# Redesigning a nanobody against an anti-sigma regulatory factor

The target was an anti-sigma regulatory factor (Ser/Thr protein kinase) from Actinomycetes, or possibly one domain of it.

Target sequence: MDTDGAAADEHDGDDRAGPVADLHCPAVPAEPERLAGLRRALTEWAERIGMAVEQVEVVALAGYEALANVAAHAYPDGGGVLDMHAVYRPDTAQVEVTVSDHGSWRRPPAERADMGGRGLVLIRSLAEQAEVTAGTSGTTVRMAWTVVPQAEAVRPSPP

Starting nanobody: QVQLQESGGGLVQAGGSLRLSCAASGRTSGIILVGWYRQAPGKEREFVATISRFGTTHYADSVKGRFTISRDNAKNTVYLQMNSLKPEDTAVYYCAALPPGRYDYGDPSDIPFYYWGQGTQVTVSS

Structure prediction before any mutation:
Amino acid sequence: MDTDGAAADEHDGDDRAGPVADLHCPAVPAEPERLAGLRRALTEWAERIGMAVEQVEVVALAGYEALANVAAHAYPDGGGVLDMHAVYRPDTAQVEVTVSDHGSWRRPPAERADMGGRGLVLIRSLAEQAEVTAGTSGTTVRMAWTVVPQAEAVRPSPP
Amino acid sequence: QVQLQESGGGLVQAGGSLRLSCAASGRTSGIILVGWYRQAPGKEREFVATISRFGTTHYADSVKGRFTISRDNAKNTVYLQMNSLKPEDTAVYYCAALPPGRYDYGDPSDIPFYYWGQGTQVTVSS
Repeated sequence: MDTDGAAADEHDGDDRAGPVADLHCPAVPAEPERLAGLRRALTEWAERIGMAVEQVEVVALAGYEALANVAAHAYPDGGGVLDMHAVYRPDTAQVEVTVSDHGSWRRPPAERADMGGRGLVLIRSLAEQAEVTAGTSGTTVRMAWTVVPQAEAVRPSPP
Repeated sequence: QVQLQESGGGLVQAGGSLRLSCAASGRTSGIILVGWYRQAPGKEREFVATISRFGTTHYADSVKGRFTISRDNAKNTVYLQMNSLKPEDTAVYYCAALPPGRYDYGDPSDIPFYYWGQGTQVTVSS
């Protein structure tokens, strides 16, 4: 392969994956029309890491479910914002995605599979680790995966 | 289109075992998650277990240690092994599958559905 001479050698054992900057989406209005853009950002970010295509879909879906739960449940009177943050730690091959709100959920998110809880069951089924921390100042959903690399470096082929 | 067919239900005494199967047919490539849900009469449908495309499993607390979900390499079939059955496990058990793709969540009451089977009855007698 052509530019794999960048695998140069002795100096870049730690630079091969390179750092991928965190994805920060702070203070996004918790509205349904904003969620598609956030999902696209998360998808594109996960692709830049070199995550296998099927795992990108899993991460994006779990992230979208967390976002949708905020939009549906965190602000019963409307309004409000959410934060989404994603980080990749190449040393451990870990991805962590957090979605936070500052709202007031009427019911604990994990108690019902058929209300907002269906989305939390889905999140827990898709993420290797999932943790929900709820309090009077809001809720944070933390999701984590060990990256499954794409068999060849990520190169979207536009056919 | 994916079609799901459950089998293996029946009547069993408490303490006994059953193995449910969920056979998928149609456009099954790309399914990222398969799960089992159950519904007792007069109750809401509840989560039992899931298995992802990457082998991650997740169980409801009420069945941990007693139920095991698995996939068959001959494929398109997911199993639920149910051991140490209790009368409270009596329910119709449904298989569900989640395809890949982009979901549009415009209305919470209109949440996109998994593909669902027709259900199989499990009855655990005292």

The site was largely helical. The nanobody's CDR1 and CDR2 loops met target Ser125, CDR2 also reached target Glu54, Gln55 and Val58, and CDR3 lay along target Leu61 and Tyr64. Numbering is sequential along each chain rather than by antibody convention, and residues belong to the nanobody unless labelled as the target's.

All structures and outcomes were computed, and none was measured. Each trial was compared with the best design so far, called the reference.

## Trial 1

Ser52Tyr in CDR2 and Pro100Tyr in CDR3 replaced residues that grazed target Ser125 and Glu57, respectively. The variant was a much poorer predicted binder. It could not be placed reliably, perhaps because there was too little room for the added rings.

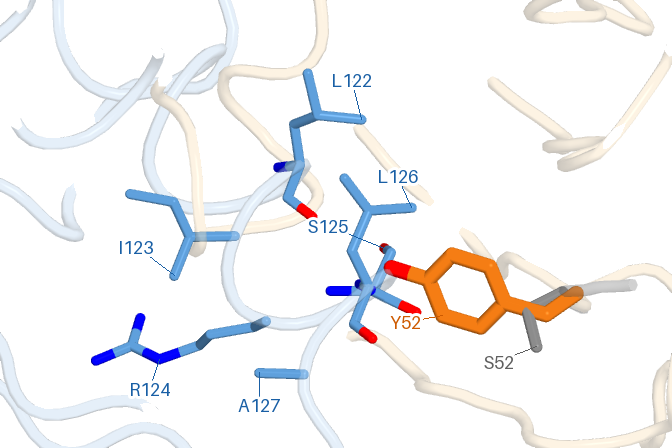
Ser52Tyr near target Ser125 and Leu126, with the old side chain gray, the new one orange and target residues blue. Only one of the repeated predictions is pictured each time, with dashes for its possible hydrogen bonds; only those that persist from model to model count as bonds in the text.

## Trial 2

Leu33Val shortened a CDR1 side chain that rested against target Ser125 and Leu126. This alone was predicted to destabilize the complex severely. No dependable binding geometry emerged. Valine is also hydrophobic, so leucine's reach or shape probably mattered.

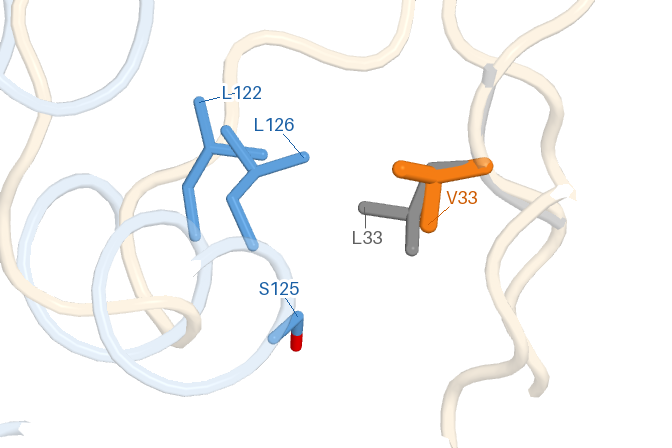
Leu33Val beside target Leu122, Ser125 and Leu126.

## Trial 3

Ile32Arg in CDR1 accompanied Phe113Gly in CDR3. Ile32 had lightly touched target Glu57 and Leu61, and Phe113 had brushed target Arg118. The result was a far poorer predicted binder, with an uncertain orientation. Either hydrophobic side chain may have been supporting its loop.

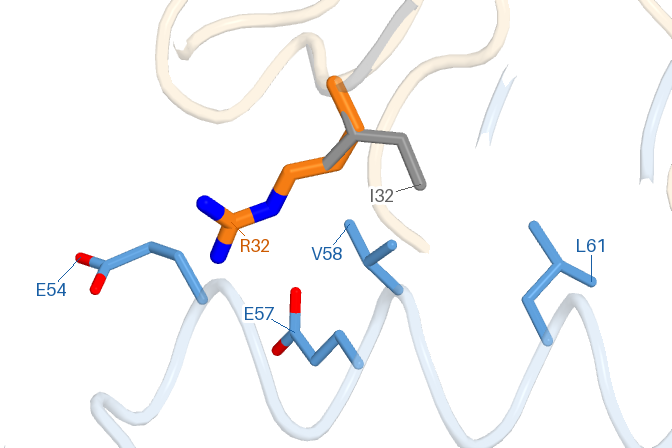
Ile32Arg near target Glu57, Val58 and Leu61.

## Trial 4

Phe54Tyr in CDR2 was paired with Tyr114Ala in CDR3. Phe54 had nestled among target Glu54, Gln55, Val58 and Val148, whereas Tyr114 had just reached target Arg118. The pair was predicted to destabilize the complex. Without a trustworthy placement, the contacts offered no explanation.

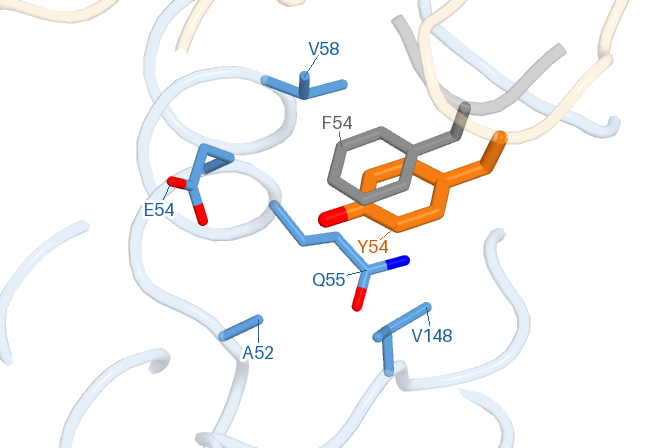
Phe54Tyr among target Glu54, Gln55, Val58 and Val148.

## Trial 5

His58Tyr changed a CDR2 residue lying against target Arg124 and Ser125. The variant was a much better predicted binder and became the reference. Tyr58 kept both partners while the nanobody shifted on the target. Its larger ring probably covered more of the helix, where arginine's long chain and flat guanidinium group suit aromatic packing.

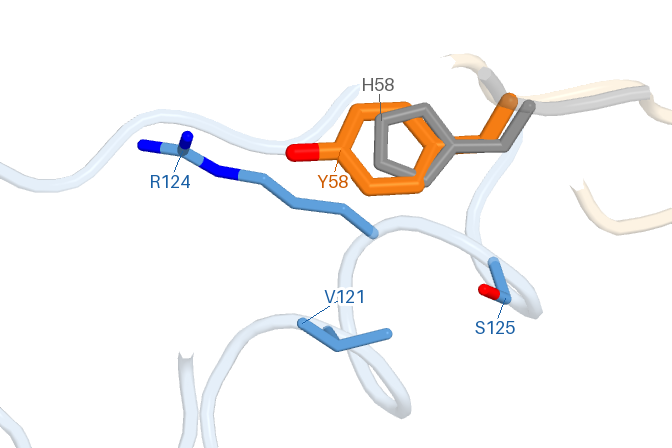
His58Tyr beside target Val121, Arg124 and Ser125.

## Trial 6

Arg53Tyr and Tyr58Glu altered two CDR2 contacts: Arg53 with target Glu54, and Tyr58 with target Arg124 and Ser125. Together they were predicted to destabilize the complex greatly. No clear arrangement was found. Losing the ring at 58, or the positive charge beside a target glutamate, could have been responsible.

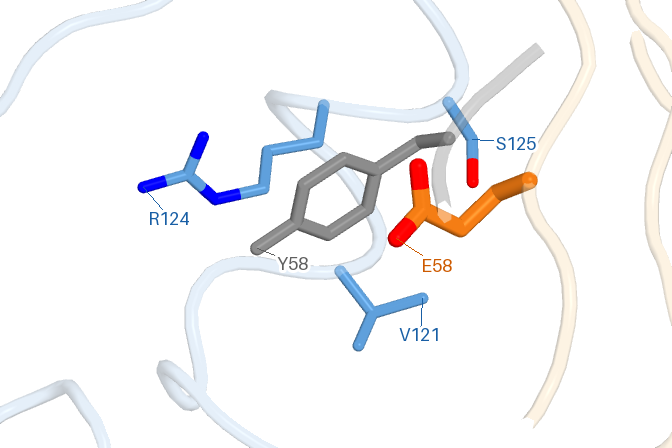
Tyr58Glu beside target Val121, Arg124 and Ser125.

## Trial 7

Tyr58Asp came with Tyr114Trp. In the reference, Tyr58 met target Arg124 and Ser125, and Tyr114 now leaned on target Met115. This variant was a far poorer predicted binder, and its position was unresolved. Although aspartate can pair with arginine, it may have been an inadequate replacement for the ring; the bulky tryptophan may also have contributed.

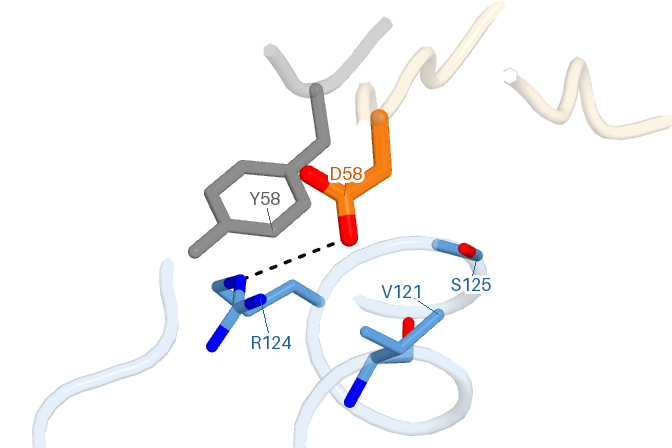
Tyr58Asp near target Val121, Arg124 and Ser125.

## Trial 8

Ser52Asp and Arg53Glu made adjacent CDR2 positions acidic. Ser52 had skimmed target Ser125, and Arg53 had lain against target Glu54. Strong destabilization of the complex was predicted, with no reliable docking. Repulsion from target Glu54 was a plausible cause.

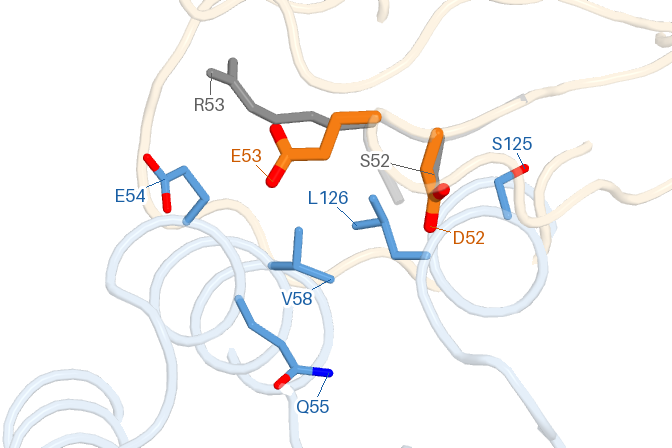
Ser52Asp and Arg53Glu near target Glu54, Gln55 and Ser125.

## Trial 9

Phe54Tyr was combined with Tyr114Asp. Phe54 had contacted target Glu54, Gln55, Val58 and Val148, and Tyr114 had contacted target Met115. The combination gave a much poorer predicted binder whose contacts could not be established. Lost packing against the methionine may have compounded any cost of the added hydroxyl.

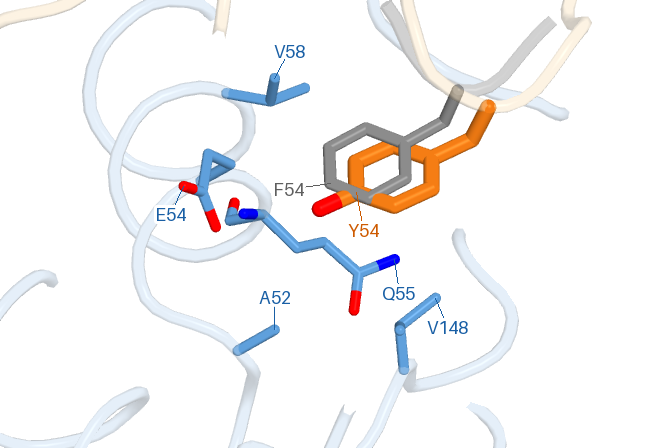
Phe54Tyr near target Glu54, Gln55, Val58 and Val148.

## Trial 10

Tyr58Gln put a flexible amide where the ring had met target Arg124 and Ser125. The substitution was predicted to destabilize the complex sharply, and left the binding geometry uncertain. As a single, uncharged change, it supported the inference that aromatic surface mattered here, and that hydrogen-bonding ability was insufficient.

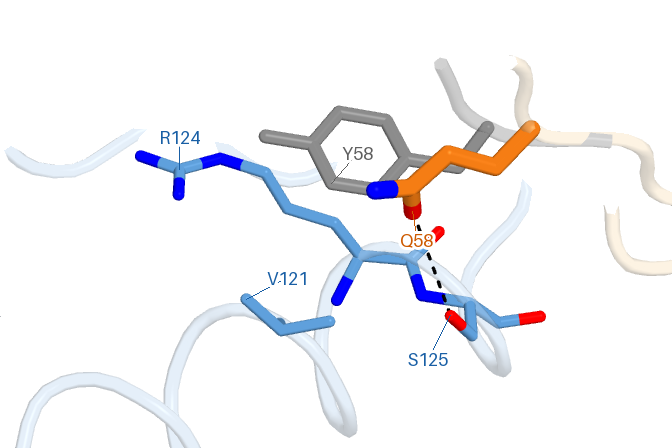
Tyr58Gln beside target Val121, Arg124 and Ser125.

## Trial 11

Val34Thr in CDR1 and Ser109Asp in CDR3 changed residues with no persistent target contact. The pair was predicted to stabilize the complex, and both joined Tyr58 in the reference. The nanobody shifted, with Asp109 lightly touching target His73 and Arg118, while Thr34 still lacked a steady partner. Attraction to the arginine may have helped, but an effect of Thr34 on loop shape could not be excluded.

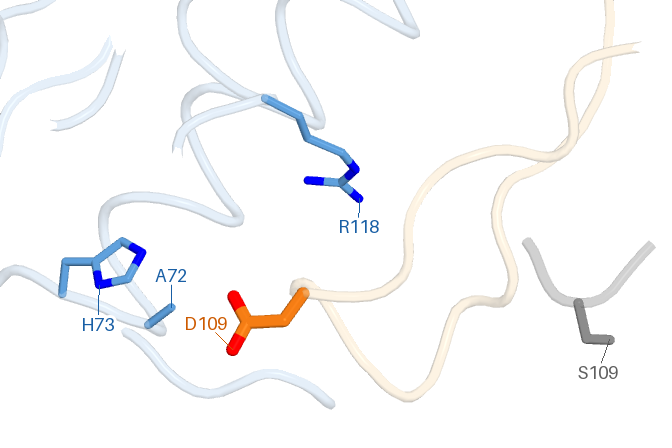
Ser109Asp near target Ala72, His73 and Arg118.

## Trial 12

Ser52Thr was tested with Gly106Asp in CDR3. Ser52 had grazed target Ser125, and Gly106 had no consistent partner. Predicted binding was essentially unchanged, so the reference was kept. Thr52 brushed target Ser125 and Leu126, Tyr58 regained packing against target Ser125, and Asp106 made no lasting contact. Threonine was probably tolerated because it is small and neutral.

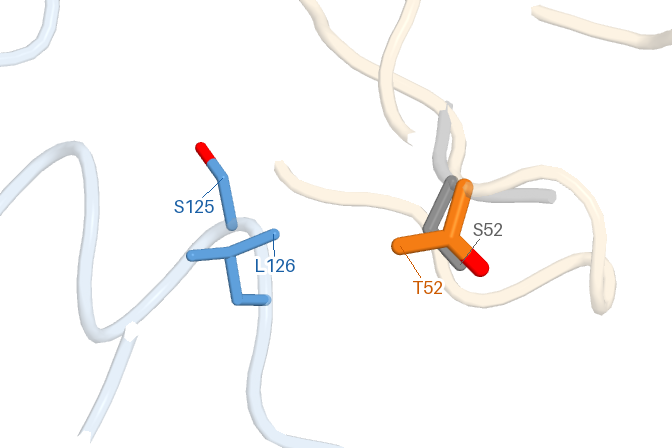
Ser52Thr beside target Ser125 and Leu126.

## Trial 13

Phe54Tyr was joined by Gly101Ser in CDR3. Phe54 had sat among target Glu54, Gln55, Val58 and Val148, and Gly101 had just reached target Glu57. The variant was a poorer predicted binder. Tyr54 kept those neighbours and added a hydrogen bond to the backbone of target Gln55, while Ser101 had no steady contact. Stripping water from the hydroxyl may have cost more than the bond returned, or the loop may have needed glycine's flexibility.

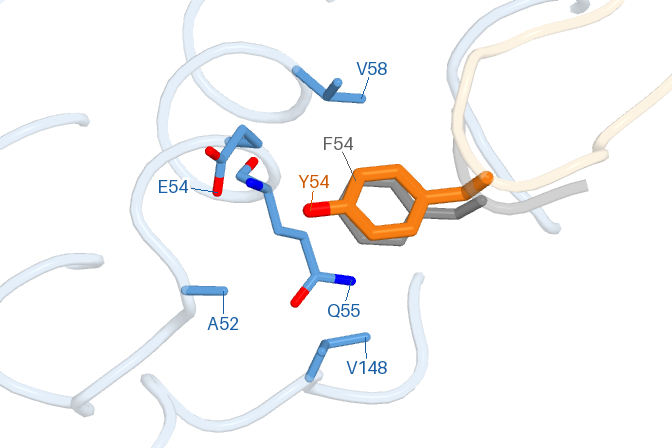
Phe54Tyr with target Glu54, Gln55, Val58 and Val148.

## Trial 14

Asp104Ser and Tyr114Ser trimmed CDR3 residues in marginal contact with target Tyr64 and Leu122, respectively. Predicted stability stayed about the same, and neither substitution was retained. Neither serine engaged the target consistently, but the nanobody moved and Ile111 settled against target Leu122. Both original side chains therefore seemed dispensable in this reference.

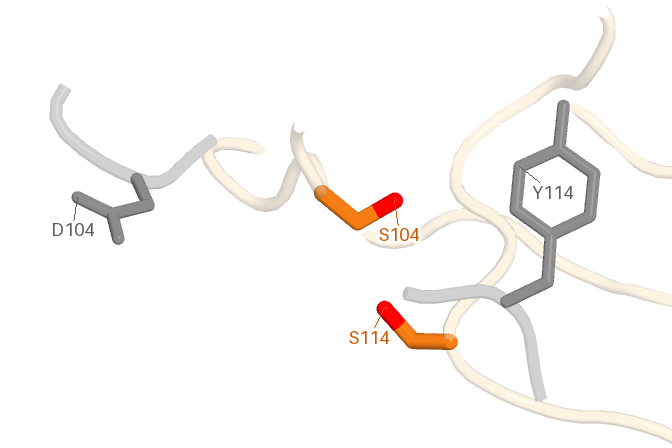
Asp104Ser and Tyr114Ser, with no target residue near enough to be drawn.

## Trial 15

Tyr58Asp was paired with Asp110Thr in CDR3. Tyr58 had rested on target Val121 and Arg124, and Asp110 had brushed target Arg118. The substitutions were predicted to destabilize the complex heavily. Asp58 only grazed target Val121, while Thr110 still brushed the arginine.

As the nanobody shifted, Leu33, Phe47 and Thr50 lost their packing against target Leu126, Val121 and Ser125, respectively. Ser52 gained a hydrogen bond to the backbone of target Ser125, and Tyr105 met target Tyr64, apparently without compensating. The ring at 58 may have helped seat its neighbours on the helix.

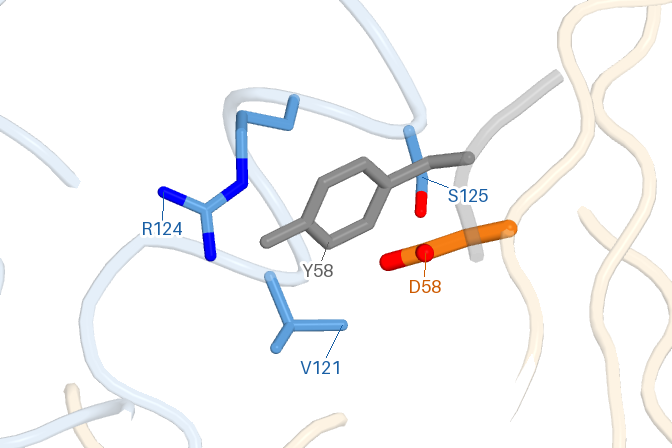
Tyr58Asp with target Val121, Arg124 and Ser125.

## The resulting design

The best design carried Val34Thr, His58Tyr and Ser109Asp. It was a much better predicted binder than the starting nanobody, although confidence in its modelled interface was moderate.

Final sequence: QVQLQESGGGLVQAGGSLRLSCAASGRTSGIILTGWYRQAPGKEREFVATISRFGTTYYADSVKGRFTISRDNAKNTVYLQMNSLKPEDTAVYYCAALPPGRYDYGDPDDIPFYYWGQGTQVTVSS

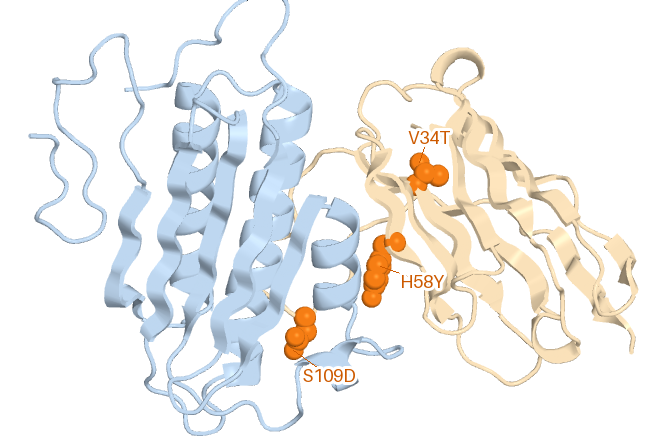
The whole final complex, with the target pale blue, the nanobody pale orange and substituted side chains as orange spheres.

The predictions favored broad packing across two helical stretches. Leu33, Phe47, Thr50 and Tyr58 covered the target from Val121 to Leu126, with the hydroxyl-bearing Thr50 hydrogen-bonded to target Ser125. Ile32, Arg53, Phe54 and Tyr103 covered the target from Glu54 to Leu61. Ile111 and Pro112 added packing against target Arg118.

The clearest predicted preferences, drawn from single substitutions, were for a large aromatic ring at 58 and leucine's reach at 33. Paired substitutions more tentatively favored a hydrophobic residue at 32, a small neutral one at 52, arginine at 53, phenylalanine at 54, and Thr34 together with Asp109. They argued against acids or an amide at 58, a shorter side chain at 33, bulk at 52, an acidic pair at 52 and 53, and an added hydroxyl at 54.